Scientist: The surface this antibody Fv covers, on a bacterial zinc-binding protein, spans helices, loops, a little strand and the tail of the chain. These are the starting sequences.

Target: MESSCTSGSKVLLYSCSGAANTGYLADQIARKLFADGVGKMTCLAAVGAGNSGYIEAARTADLAVVIDGCPVSCGEQIMDKLGIRHVHVSTTDFGIEKSKTAITAEVIDNVTEKVRTLICEKLKPVE

Antibody: VH: EVQLVESGGGLVQPGGSLRLSCAASGFTVYRYAIHWVRQAPGKGLEWLGEILLNLDELDYADSVKGRFTISADTSKNTAYLQMNSLRAEDTAVYYCARERGRFKGRDLLYWGQGTLVTVSS VL: DIQMTQSPSSLSASVGDRVTITCRASQDIYSSLAWYQQKPGKAPKLLIYSASSLQSGVPSRFSGSGSGTDFTLTISSLQPEDFATYYCQQGYSKKSTFGQGTKVEIK

Folding the sequences together gives this model.
Amino acid sequence: MESSCTSGSKVLLYSCSGAANTGYLADQIARKLFADGVGKMTCLAAVGAGNSGYIEAARTADLAVVIDGCPVSCGEQIMDKLGIRHVHVSTTDFGIEKSKTAITAEVIDNVTEKVRTLICEKLKPVE
Amino acid sequence: EVQLVESGGGLVQPGGSLRLSCAASGFTVYRYAIHWVRQAPGKGLEWLGEILLNLDELDYADSVKGRFTISADTSKNTAYLQMNSLRAEDTAVYYCARERGRFKGRDLLYWGQGTLVTVSS
Amino acid sequence: DIQMTQSPSSLSASVGDRVTITCRASQDIYSSLAWYQQKPGKAPKLLIYSASSLQSGVPSRFSGSGSGTDFTLTISSLQPEDFATYYCQQGYSKKSTFGQGTKVEIK
């Protein structure tokens, strides 16, 4: 599956994940979007650490997409603190319950498709 | 061609209210951030706030927070600055401006002509 | 909030002079700085974005440099149309701020 809506656009993907099922899903969504050619997965930790090259990449991308694995939303907080514009996604917004929902290939595919649709909407051409 | 046209300025008494409009053409207000910037007579530029509907951003300068409200109407392709509890120090030319690019930083390439607001008894 | 301090507040110069205006941020803003020119009765005009990138249509005698907290606008050979007020602006934070302005006057 290949997304044509991001062709010619520089989309950067950031995941903030952990050991919980919701964090695993955040990581898997970002990796699948990267594998599908929607964007390039890159280092959220480097942005949070203040690495100037990574901050500038985030600021100059056509879209930065932050996928947080929990309601603490550390990825969003990093970007907000640095004033970096981004699309924010929390895996818990898709009905995934921490420590309960099994993260199957079907769940990953379904949530990834929803995130892909959101990305395409944000990148629609300006008229 | 990208254009911004401010309107709604005029004379208002202290404590009064006024709504400024920023009519946009050549782009949609949904997808680009619109900023409000004012300049009191003989003074420098003062950033007031911004709205970016696409990313649900709405930010205000501390000097006007609580008194001014920024909004936008996509059906009219127009941004608004609602100014309440006006004071003499709010007397200024009010500009709306659009960022140079979509998601490319907060530098302001396109400016309206400005509209004068005078707050006086 | 990030404070932007311009120096000098005003200067007098002759046509042909090299003019340098500085802008200092109260914290690291990386390269998120823009420069504007404003003439009386007109809206500001973007000259430089991202600290050193020249906006399309702006003469090459204008240049910007710096990163972090210290930034410079240079006019290599001042022309009659360059007599104006210049402002820097940080776009690093969600609450953007302008410097207080530098008026460039004919000597």

Colleague: Structures and outcomes here are computed rather than measured, with each mutation judged from the predicted interface. HC and LC mark the antibody's heavy and light chains, numbered sequentially; unmarked residues are the target's.

Scientist: What does HC F27->T/F103->V do? HC F27 grazes V126 and E127, and HC F103 rests against L63.

Colleague: The prediction is about level, so the starting design remains the current lead. The threonine has no lasting contact and the valine lies against R85, suggesting neither ring is essential.

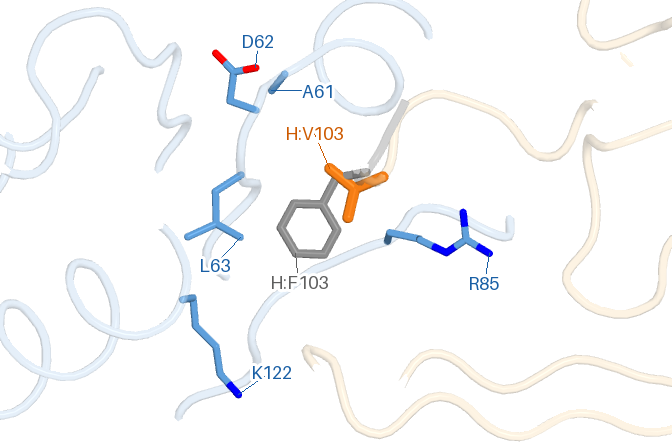
HC F103->V, old side chain gray and new orange, with target D62, L63 and R85 in blue. Here and below, any dashes link polar atoms that lie close in one sampled model; the description keeps to bonds found in a majority of the models.

Scientist: And HC Y32->H/E99->R/K104->P? HC Y32 touches V126, HC E99 forms a salt bridge with R85, and HC K104 pairs with D62 while hydrogen-bonding to the T60 backbone.

Colleague: The modelled interaction gets much weaker, with no reliable placement. Reversing a charge beside R85 and removing D62's partner could both hurt.

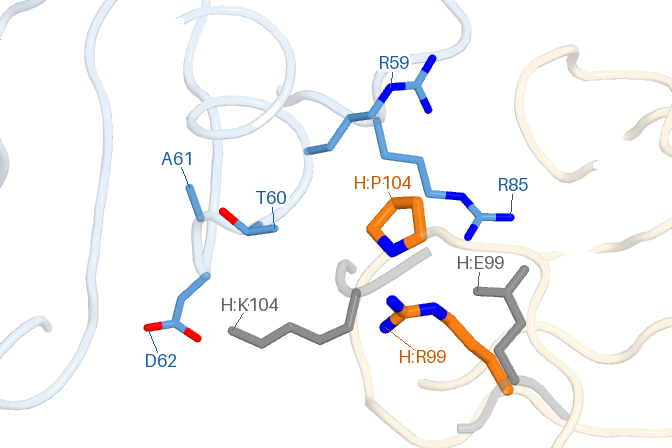
HC K104->P/E99->R near target T60, D62 and R85.

Scientist: HC Y32->R/A33->L replaces that tyrosine on V126 and an alanine just reaching R85. What happens?

Colleague: It falls far behind in the prediction, and its position is uncertain. Leucine may crowd R85, though the new arginine could equally be responsible.

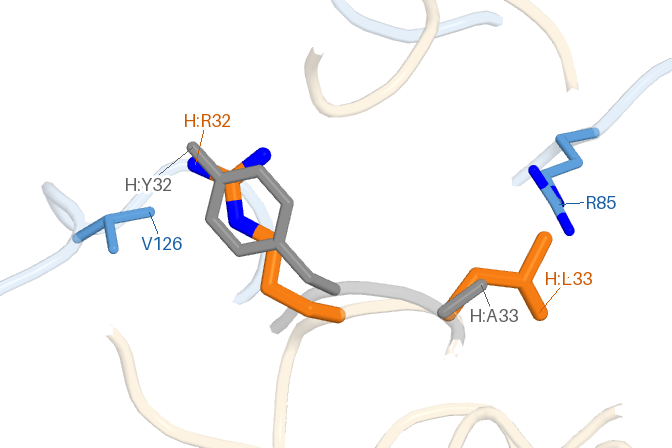
HC Y32->R/A33->L with target R85 and V126.

Scientist: What about LC S31->E/Y92->L? The serine has no regular partner; the tyrosine lies against R59 and L82.

Colleague: Predicted strength hardly moves, and neither mutation is kept. Leucine retains the L82 contact and glutamate only brushes R59, so a smaller hydrophobic side chain seems tolerable at LC 92.

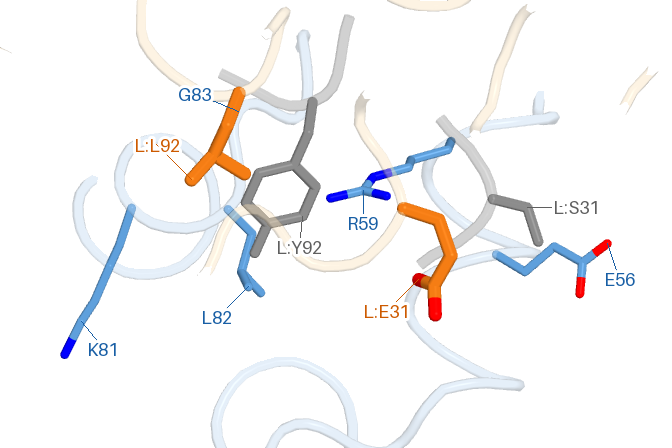
LC Y92->L/S31->E beside target R59 and L82.

Scientist: Take HC F27->N/R31->L/E50->G. The phenylalanine skims the tail, the arginine touches K124 and hydrogen-bonds to the E121 and K122 backbones, and the glutamate pairs with R85.

Colleague: This variant is predicted to be far weaker, without a dependable arrangement. Losing an acid beside R85 is a plausible cause, but it isn't isolated.

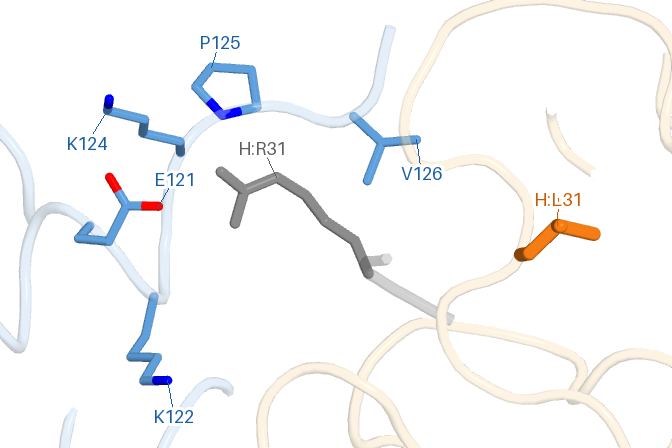
HC R31->L near target E121, K122 and K124.

Scientist: How does HC L52->F/F103->N fare? The old side chains contact R85 and L63, respectively.

Colleague: The modelled interaction gets stronger, making this the current lead. Both new residues lie against R85, and the asparagine hydrogen-bonds to the A61 backbone. HC R102 gains a bond to the D62 backbone, while HC R31 shifts toward L123 and P125. An aromatic ring may suit arginine's flat, charged end, and an amide the exposed backbone, but their contributions can't be separated.

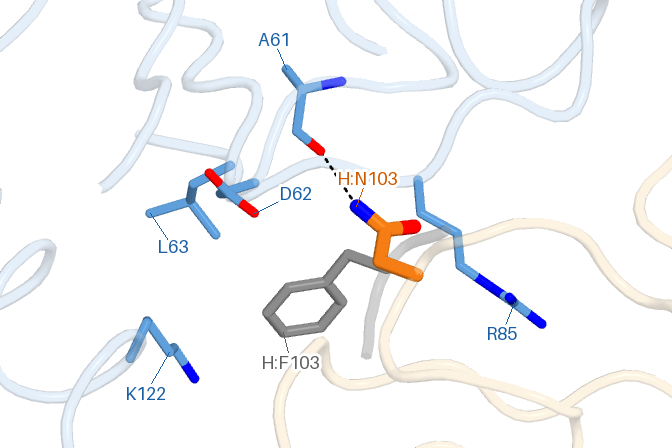
HC F103->N among target A61, L63 and R85.

Scientist: From there, what of HC R31->I/A33->Q/L55->Y? HC R31 now bonds to the L123 and K124 backbones and touches P125 and V126. HC A33 grazes R85, and HC L55 leans on it.

Colleague: It comes out far behind in the prediction, with no trustworthy contacts. Larger residues may leave R85 too little room.

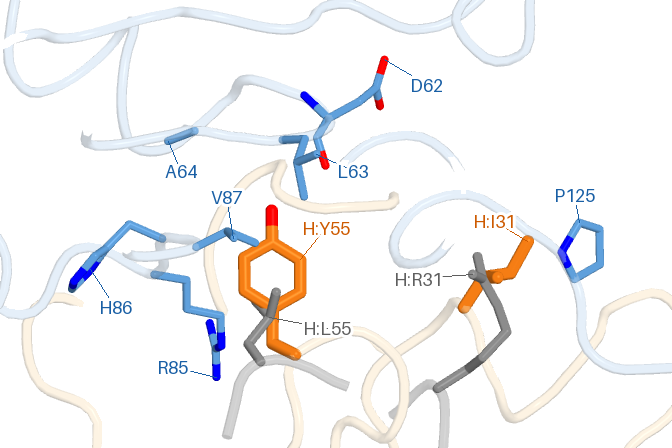
HC L55->Y/R31->I with target R85, H86 and P125.

Scientist: And HC A33->R/N54->V? That changes the alanine by R85 and an asparagine hydrogen-bonded to K122.

Colleague: A much weaker modelled interaction results, and placement is unclear. Arginine would bring bulk and like charge toward R85, while valine's side chain cannot hydrogen-bond; either might matter.

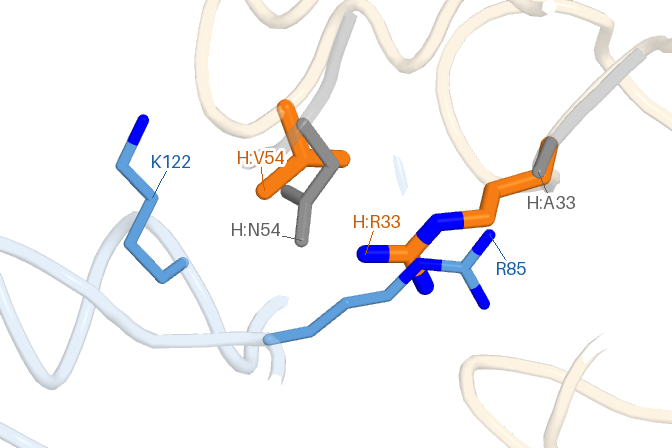
HC N54->V/A33->R beside target R85 and K122.

Scientist: Consider HC R31->V/R106->W with LC K94->R. HC R31 holds the tail. HC R106 bonds to the G83 backbone and touches R85, close to both its positive charge and R59's. LC K94 pairs with D80.

Colleague: Predicted binding drops sharply. With no credible complex to inspect, the cause stays open, though lost hydrogen bonds to the backbone may contribute.

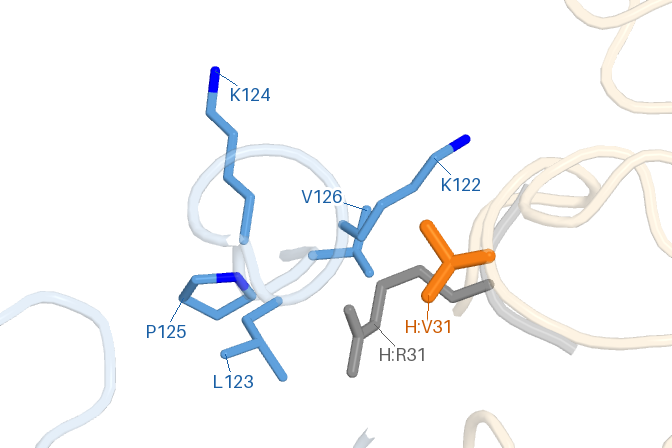
HC R31->V along target L123, K124, P125 and V126.

Scientist: What about HC R31->Y/E99->D/G101->D? The arginine lies along the tail, the glutamate pairs with R85, and the glycine makes no consistent contact.

Colleague: It comes out ahead in the prediction and becomes the current lead. Tyrosine rests on K124 and V126, HC D99 keeps the salt bridge, and HC D101 finds no stable partner. HC G105 gains a backbone hydrogen bond to R85, though the bonds to the A61 and D62 backbones go. The ring may suit the tail's nonpolar atoms, or the shorter acid may fit R85 better.

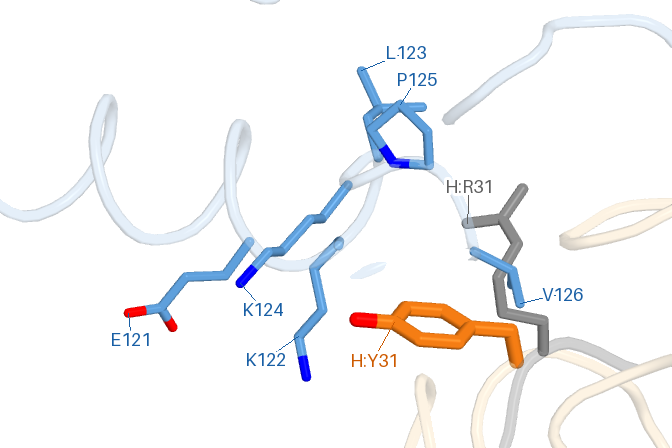
HC R31->Y near target K124 and V126.

Scientist: Then HC T28->S/D99->E/N103->F? The threonine touches V126, the aspartate pairs with R85, and the asparagine now contacts L63 and bonds to the K122 backbone.

Colleague: The modelled interaction weakens greatly. Glutamate still pairs with R85 and phenylalanine meets D62 and L63, but serine lets go of V126. That loss, with the missing amide, may loosen the hold on the target's C-terminal stretch.

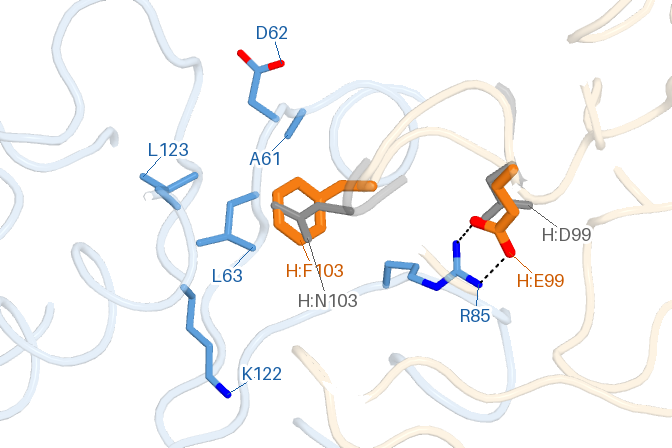
HC N103->F/D99->E with target D62, L63, R85 and K122.

Scientist: How about HC N103->K/K104->R with LC S32->K? Besides that asparagine, it changes the lysine engaging T60 and D62, and a serine skimming R59.

Colleague: The prediction puts it far behind, without a settled orientation. Extra positive charge probably sits poorly near R59, R85 and K122.

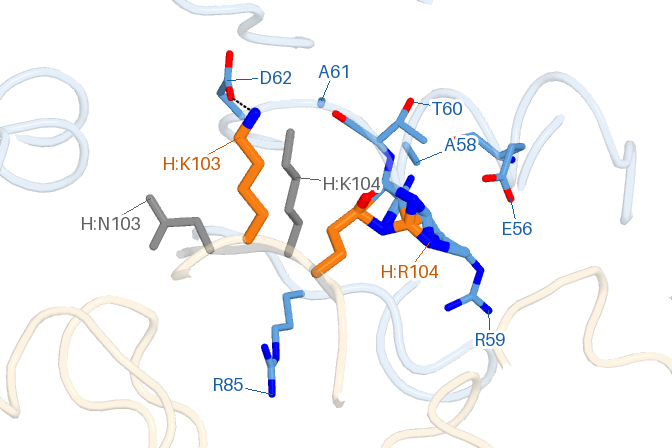
HC K104->R/N103->K near target R59, T60, D62 and R85.

Scientist: What if tyrosines go in, as HC N54->Y/K104->Y with LC S32->Y? The asparagine bonds to K122, the lysine to T60 and D62, and the serine brushes R59.

Colleague: Expected binding is much weaker, and the new contacts are unreliable. Tyrosine cannot replace the D62 salt bridge, and the rings may not fit.

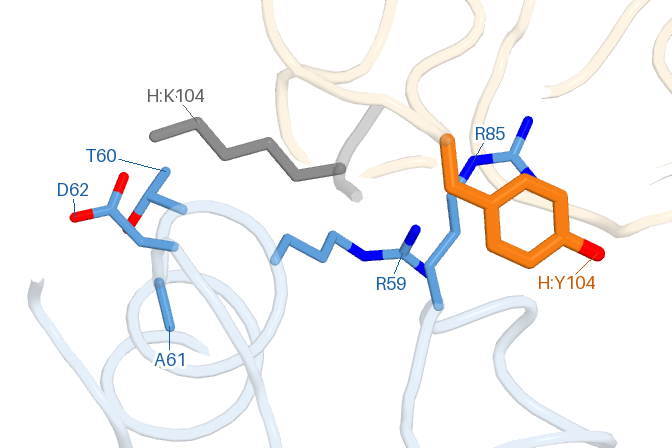
HC K104->Y beside target T60 and D62.

Scientist: And HC R102->V/R106->H with LC Y92->H? HC R102 bonds to the K122 and K124 backbones and touches L123. HC R106 engages G83 and R85, and LC Y92 contacts R59.

Colleague: It trails the current lead by a wide predicted margin. Valine touches K124, HC H106 hydrogen-bonds to G83 and R85, and LC H92 bonds to R59 and G83 while touching L82. Since the histidines stay engaged, losing HC R102's hydrogen bonds is a reasonable suspect.

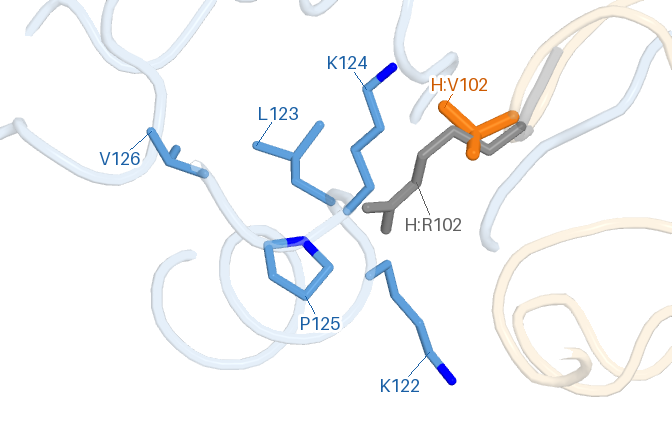
HC R102->V along target K122, L123 and K124.

Scientist: HC Y30->W/R102->Y changes the same arginine, plus a tyrosine just reaching K122. What follows?

Colleague: The modelled interaction gets weaker. Tryptophan makes no lasting contact; HC Y102 bonds to the K122 backbone but merely rests against K124, and HC Y31 loses V126. Tyrosine seems to do only part of arginine's job.

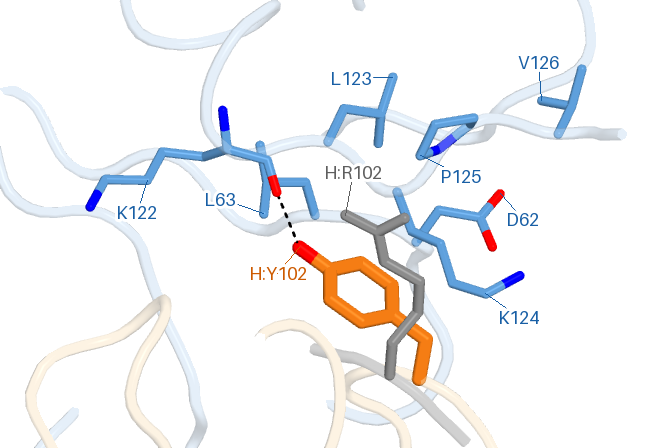
HC R102->Y with target K122, L123 and K124.

Scientist: What about HC E57->N/N103->F? The glutamate pairs with R85, and the asparagine meets L63 and K122.

Colleague: This comes out behind in the prediction. HC N57 scarcely reaches R85, phenylalanine lies on D62 and L63, and HC N54 loses its bond to the K122 backbone. The missing salt bridge and hydrogen bonds could each contribute.

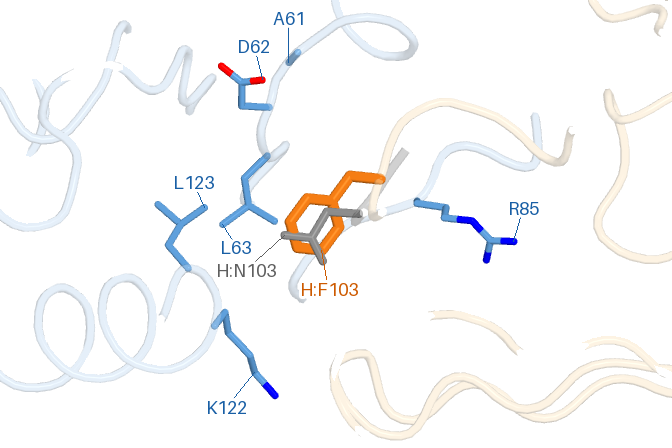
HC N103->F among target D62, L63 and K122.

Scientist: Which design is best overall?

Colleague: The one carrying HC R31->Y/L52->F/E99->D/G101->D/F103->N, with LC unchanged. Its modelled interaction is far stronger than the starting design's, although confidence in the interface is moderate.

Final sequences: VH: EVQLVESGGGLVQPGGSLRLSCAASGFTVYYYAIHWVRQAPGKGLEWLGEIFLNLDELDYADSVKGRFTISADTSKNTAYLQMNSLRAEDTAVYYCARDRDRNKGRDLLYWGQGTLVTVSS VL: DIQMTQSPSSLSASVGDRVTITCRASQDIYSSLAWYQQKPGKAPKLLIYSASSLQSGVPSRFSGSGSGTDFTLTISSLQPEDFATYYCQQGYSKKSTFGQGTKVEIK

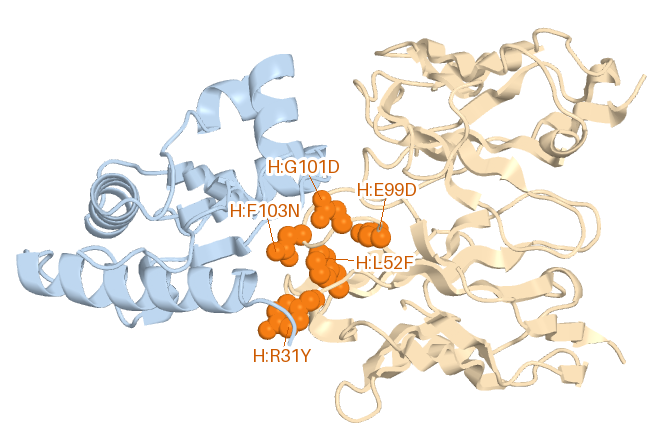
The final complex, with the target pale blue, the antibody pale orange and the mutated side chains as orange spheres.

Scientist: So what does this target want from a binder?

Colleague: The predictions favor surrounding R85 with acids at HC 50, 57 and 99, an aromatic ring at HC 52 and leucine at HC 55. Along K122 to V126, they favor hydrogen-bond donors, namely HC N54, HC R102 and HC N103, with HC T28 and HC Y31 supplying packing. Lysines at HC 104 and LC 94 meet D62 and D80, while LC Y30 and LC Y92 cover I55 and R59.

Because the mutations came in groups, individual preferences remain inferences. Still, the predictions favor keeping HC 33 small, and they argue against stripping acids from around R85, adding positive charge nearby, or trading the donors at HC 54, 102 and 103 for hydrophobic side chains.